Student: The target is a bacterial Immunity protein 35 domain-containing protein: MVTRNQARHLVRSQLKGCTAEIGCEVEIIDSATLERPLGWVFFYQSREFLLTGNSSSRLAGNAPLIVNRHSGRISVTGTAEPVEEYIARYEASLASGAD

The starting nanobody, numbered sequentially along its chain, is: QVQLVESGGALVQPGGSLRLSCAASGFISVISVTRWYRQAPGKEREWVAAILIFNGISTYEDSVKGRFTISRDDARNTVYLQMNSLKPEDTAVYYCAALVIVGDPGLPGYRDKDHWGQGTQVTVSS

Tutor: All structures and effects on binding here are computed predictions, not measurements.

Student: What happens with Arg35 to Ile and Phe54 to His in the nanobody?

Tutor: Predicted affinity is lower, so the start remains the working design. Arg35 in CDR1 hydrogen-bonds to the backbone of target Phe49, Leu50 and Leu51, which isoleucine's side chain cannot do, while Phe54 in CDR2 rests against target Asp30. The mutant cannot be placed reliably, and neither mutation can be blamed alone.

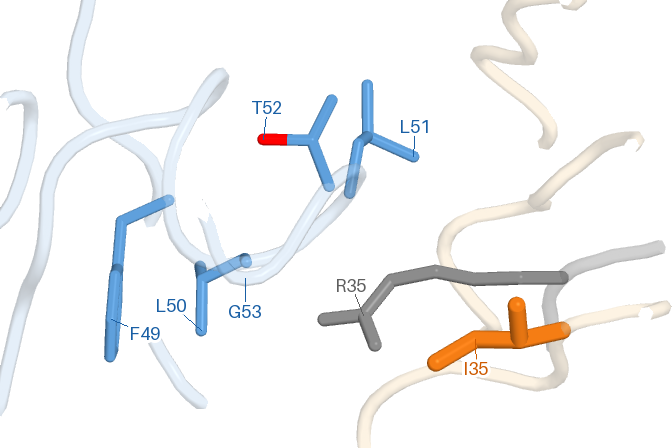
Arg35 to Ile, with the old side chain gray, the new one orange, and target Phe49 through Gly53 blue. Dashes in these pictures mark polar contacts in a single prediction; a bond that most other predictions lack is treated as absent in the text.

Student: And Val30 to Ala with Asp112 to Glu?

Tutor: This mutant scores above the start and becomes the working design. Either residue 30 only grazes target Ser31, and either acid at 112 in CDR3 forms a salt bridge with target Arg58. Target Ser31 switches its hydrogen bond from binder Ser32 to the backbone of binder Ile101, and CDR3 loses some packing. These contacts don't clearly explain the gain.

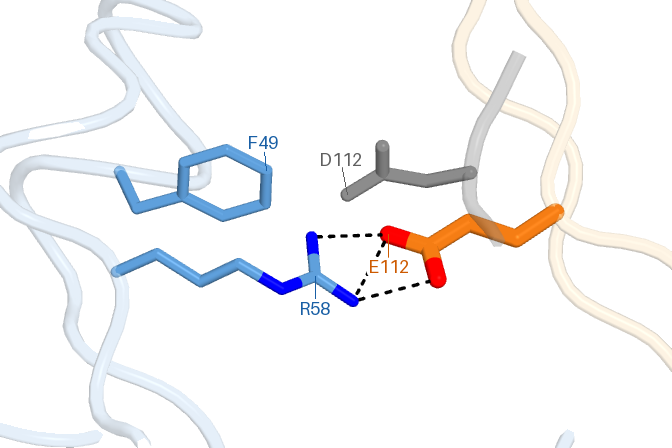
Asp112 to Glu, with target Phe49 and Arg58.

Student: What about Ile57 to Leu?

Tutor: It is predicted to bind more weakly than the working design. Both side chains lie against target Arg47, but neighbouring binder Asn55 loses its hydrogen bond to target Glu27. The different branching may nudge CDR2.

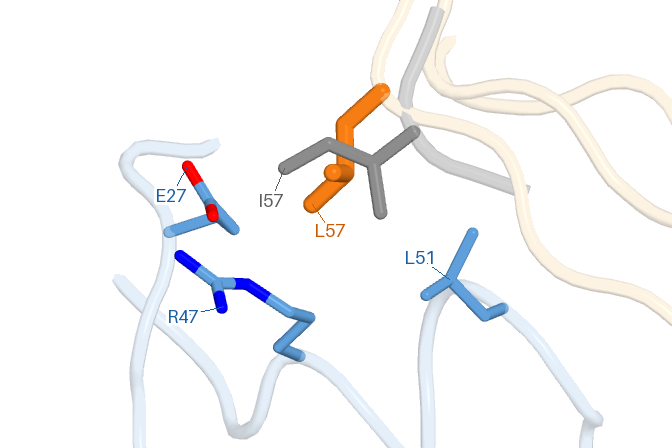
Ile57 to Leu, with target Glu27, Arg47 and Leu51.

Student: How do Phe54 to Ser, Gly106 to Arg and Leu107 to Ser fare together?

Tutor: Predicted affinity is far higher, and all three join the working design. Ser54 gives up phenylalanine's packing against target Ile29 and Asp30. In CDR3, where glycine hardly reached the target, Arg106 meets target Thr79 and Glu81 and hydrogen-bonds to the former's backbone. Ser107 replaces leucine's packing against target Glu84 with a hydrogen bond. Polar residues plausibly suit this acidic stretch, though no single mutation can take the credit.

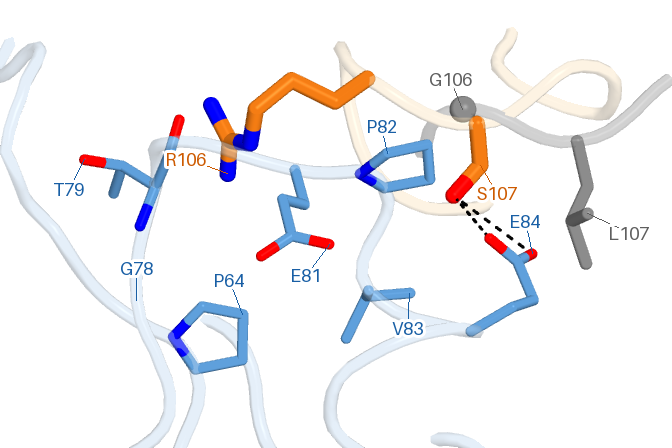
Gly106 to Arg and Leu107 to Ser, with target residues including Thr79, Glu81 and Glu84.

Student: What of Ser29 to Leu with Ala30 to Thr?

Tutor: The mutant scores about level with the working design, so neither is kept. Both CDR1 positions only brush target Ser31 afterwards, and losing Ala30's backbone hydrogen bond to it has no evident cost.

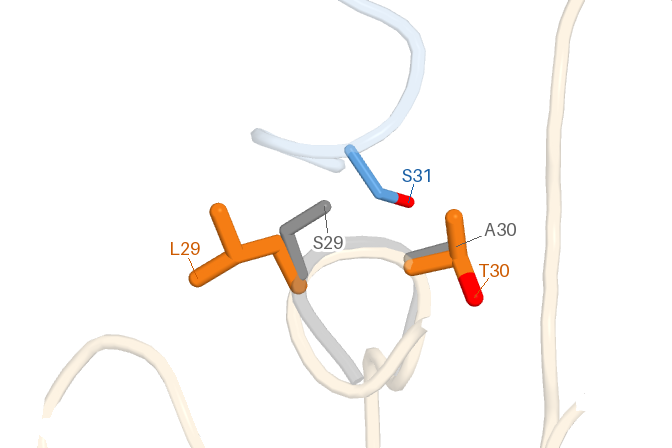
Ser29 to Leu and Ala30 to Thr, with target Ser31.

Student: Suppose we combine Arg35 to Tyr, Ser54 to Trp and Val102 to Thr?

Tutor: That is expected to be a weaker binder. Tyr35 hydrogen-bonds to the backbone of target Leu50 but lacks arginine's bonds to Phe49 and Leu51. Trp54 gains packing and a hydrogen bond with target Glu27, while neither residue 102 makes steady contact. The loss at 35 may outweigh the gains, but this mutant doesn't isolate it.

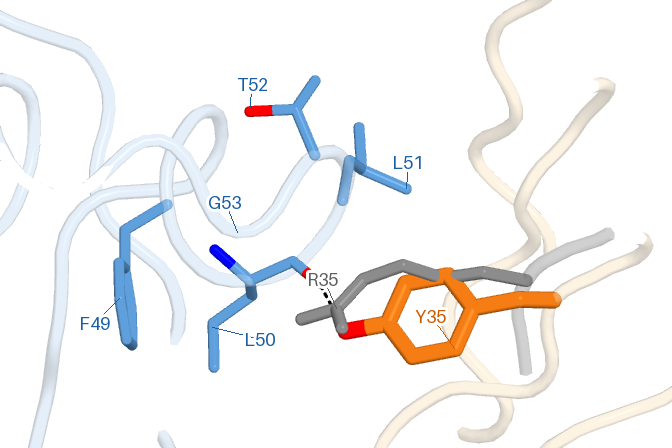
Arg35 to Tyr, with target Phe49 through Gly53.

Student: And Leu52 to Phe?

Tutor: It scores far below the working design. Leu52 in CDR2 sits against target Glu27, Leu50 and Leu51. Phenylalanine keeps those partners and adds target Arg47, so lost contacts aren't the explanation. Perhaps the rigid ring fits poorly in a space leucine already fills.

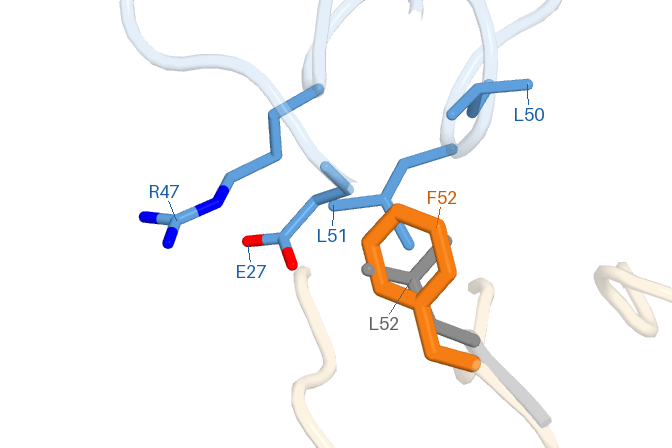
Leu52 to Phe, with target Glu27, Arg47, Leu50 and Leu51.

Student: What does Thr59 to Phe do?

Tutor: Predicted affinity is much lower. Both residues touch target Leu51 from CDR2, and binder Val33 now reaches it too. The contacts show no clear cause, though crowding around that leucine is possible.

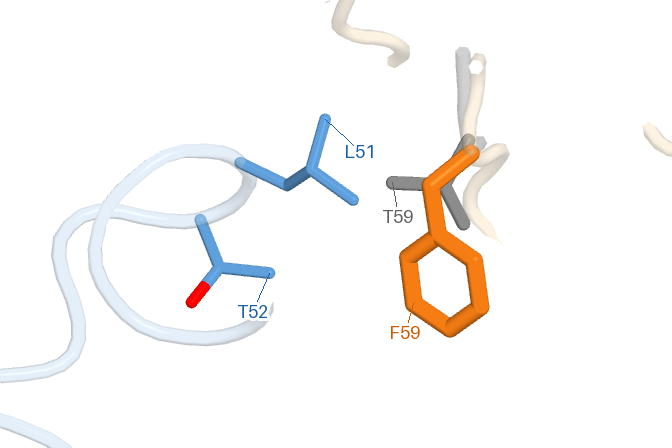
Thr59 to Phe, with target Leu51 and Thr52.

Student: How about Asp104 to Tyr?

Tutor: It is predicted to bind more tightly and is carried into the working design. Aspartate at this CDR3 position lies against target Phe43 and Val83. Tyrosine keeps both, extends to target Leu34 and Glu84, and hydrogen-bonds to Glu84. An aromatic ring probably suits this hydrophobic patch, and it removes a negative charge near an acid. That apparently outweighs losses elsewhere, including binder Ser107's bond to the same glutamate.

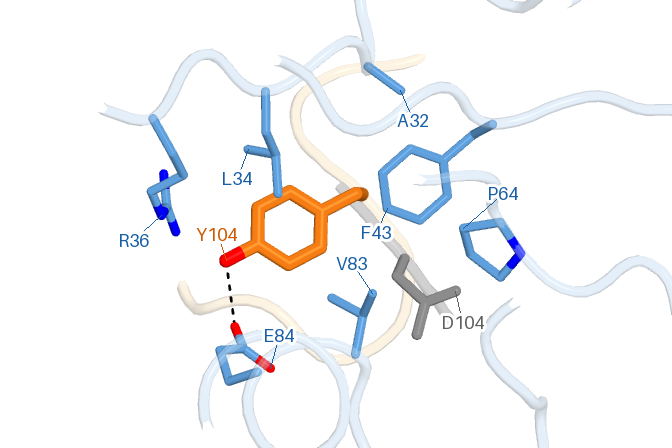
Asp104 to Tyr, with target residues including Leu34, Phe43, Val83 and Glu84.

Student: What follows from Arg35 to Asn with Ile101 to Ala?

Tutor: The mutant is expected to be a far weaker binder. In the working design, Arg35 holds the backbone of target Leu50 and Leu51, and Ile101 in CDR3 leans on target Ile29. The mutant docks differently, with Asn35 bonding to target Ser13 and Ala101 skimming target His9. This suggests the original residues help set the pose.

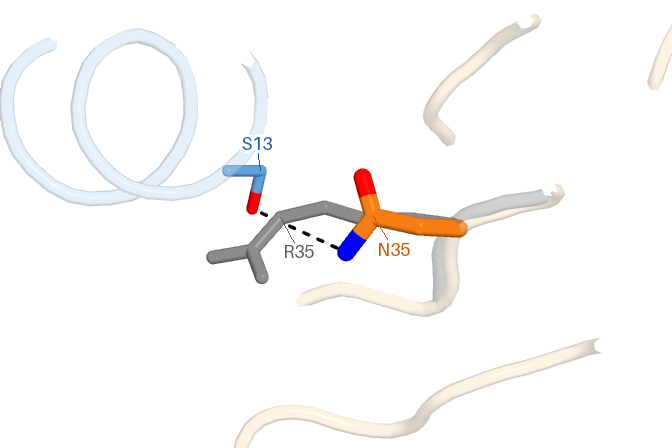
Arg35 to Asn near target Ser13, with the old binder laid onto the new pose.

Student: And Arg35 to Tyr, Leu99 to Val and Tyr104 to Asn?

Tutor: Together they score far below the working design. No dependable pose emerges, so the new contacts are unknown. Leu99 in CDR3 only grazes target Phe49 and Leu50, making the well-connected Arg35 and Tyr104 the likelier losses to matter.

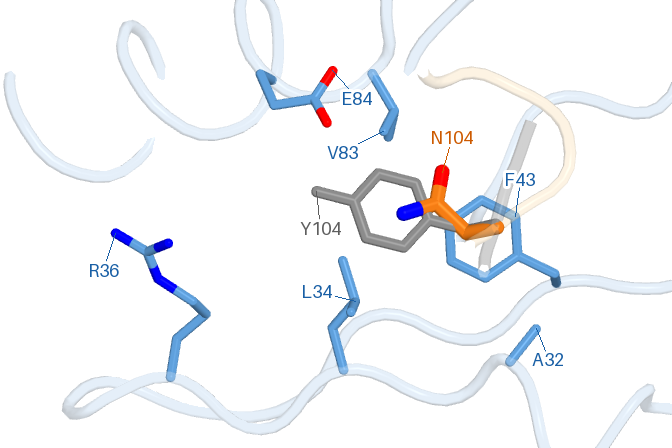
Tyr104 to Asn, with target residues including Leu34, Phe43 and Glu84.

Student: What does Arg35 to Asn do alone?

Tutor: Predicted affinity is lower. The short asparagine scarcely reaches target Leu51, and arginine's backbone hydrogen bonds disappear. The binder's framework Trp47 also loses its hold on target Leu51 and Thr52. Arginine's length and multiple donors seem suited to the backbone carbonyls at this helix end.

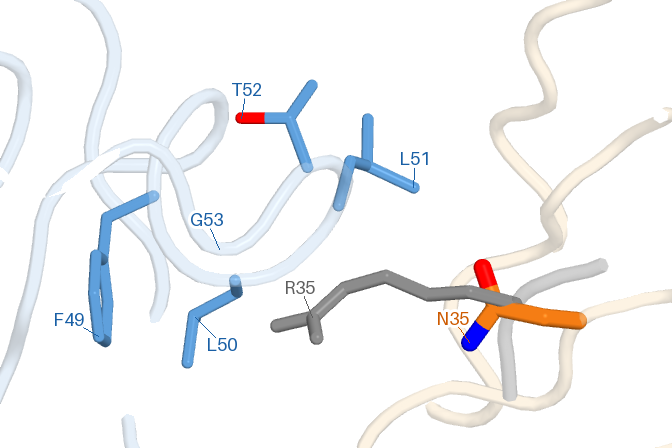
Arg35 to Asn, with target Phe49 through Gly53.

Student: What about Val33 to Tyr, Ile57 to Val and Tyr104 to Asn?

Tutor: That mutant is predicted to bind far more weakly. The original residues contact target Leu50, Arg47 and the Phe43 patch, respectively. The mutant's placement is too uncertain to say what their replacements do.

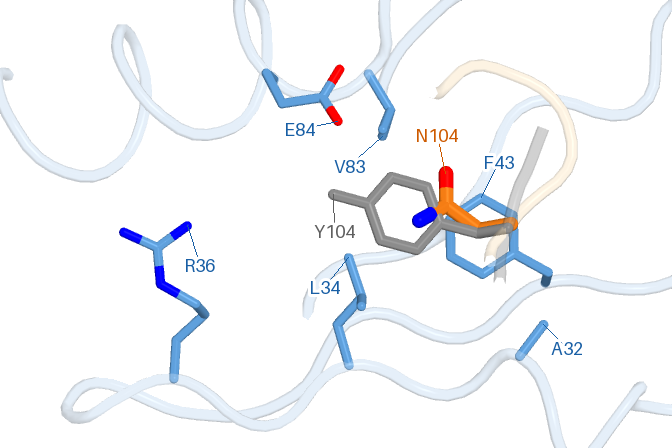
Tyr104 to Asn, with target residues including Phe43, Val83 and Glu84.

Student: And Val33 to Tyr by itself?

Tutor: It scores far below the working design, so it could account for the previous result. This CDR1 position still meets target Leu50, but binder Leu52 loses that contact and binder Trp47 loses its grip on target Leu51. The large ring probably displaces its neighbours.

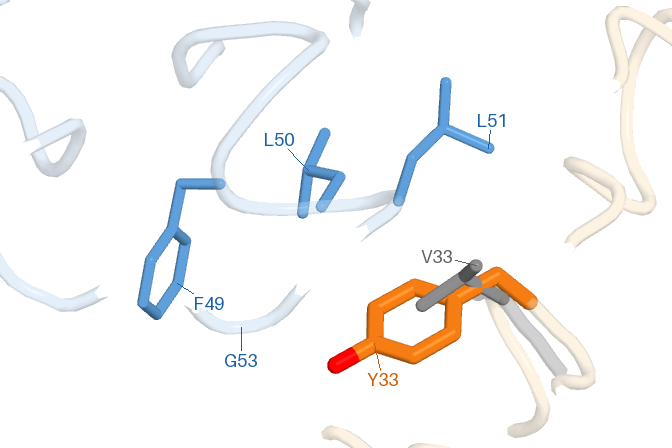
Val33 to Tyr, with target Phe49, Leu50, Leu51 and Gly53.

Student: How does Ala50 to Val fare?

Tutor: It is expected to be a weaker binder. Either residue at this CDR2 position touches target Leu51, but with valine, binder Trp47 loses its packing and hydrogen bond there, and binder Arg35 no longer rests on target Thr52. Even two extra methyl groups appear too much.

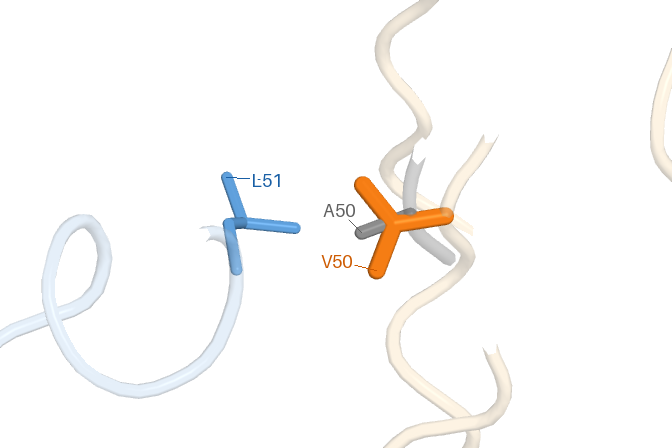
Ala50 to Val, with target Leu51.

Student: What about Tyr104 to Asn alone?

Tutor: Predicted affinity is lower. Asparagine retains target Phe43 but loses Leu34, Val83 and Glu84, although binder Ser107 regains its bond to that glutamate. Since asparagine is neutral too, tyrosine's advantage probably goes beyond removing aspartate's charge.

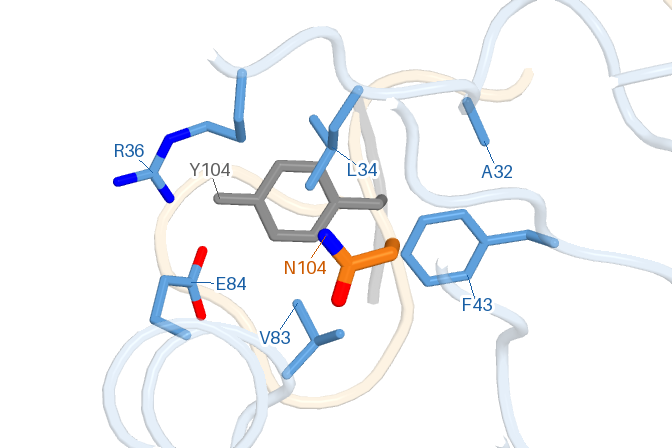
Tyr104 to Asn, with target residues including Leu34, Phe43 and Val83.

Student: And Arg106 to Gln?

Tutor: Predicted affinity is essentially unchanged, and Arg106 stays. In the working design it lies against target Pro82, whereas glutamine makes no lasting contact, so that packing seems dispensable.

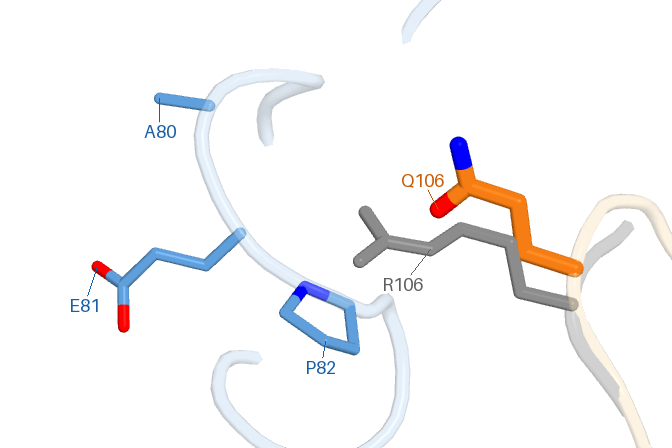
Arg106 to Gln, with target Ala80, Glu81 and Pro82.

Student: Which design ranks highest overall?

Tutor: The working design with Val30 to Ala, Phe54 to Ser, Asp104 to Tyr, Gly106 to Arg, Leu107 to Ser and Asp112 to Glu. It scores far above the start, with a confidently predicted interface: QVQLVESGGALVQPGGSLRLSCAASGFISAISVTRWYRQAPGKEREWVAAILISNGISTYEDSVKGRFTISRDDARNTVYLQMNSLKPEDTAVYYCAALVIVGYPRSPGYREKDHWGQGTQVTVSS

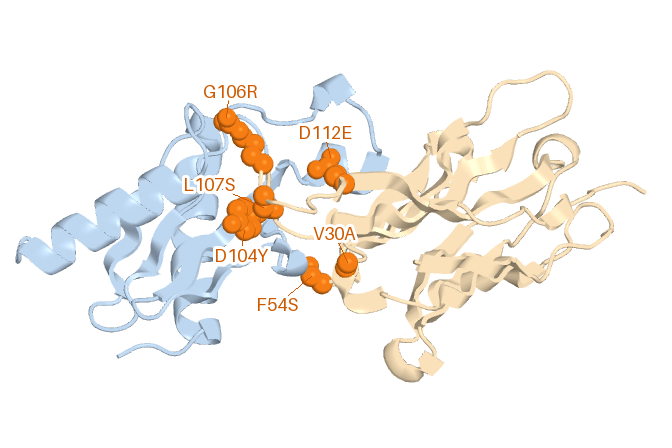
The final complex, with the target pale blue, the binder pale orange, and side chains that differ from the start as orange spheres.

Student: So what does this target want from a binder?

Tutor: The predictions favor a close fit around target Leu50 and Leu51. Binder Arg35 and Trp47 hydrogen-bond to the backbone there, while Val33, Ala50, Leu52 and Thr59 supply modestly sized packing groups. They also favor tyrosine at binder 104, covering target Leu34, Phe43 and Val83 and bonding to Glu84.

Supporting contacts in the model pair binder Asn55 with target Glu27, Ile57 with target Arg47, Ile101 with target Ile29 and Ser31, and Glu112 with target Arg58. Binder positions 29, 30 and 106 look more tolerant. The predictions argue against replacing Arg35, shrinking Tyr104, putting leucine at 57, or adding bulk at 33, 50, 52 or 59, even when the larger residue brings extra contacts.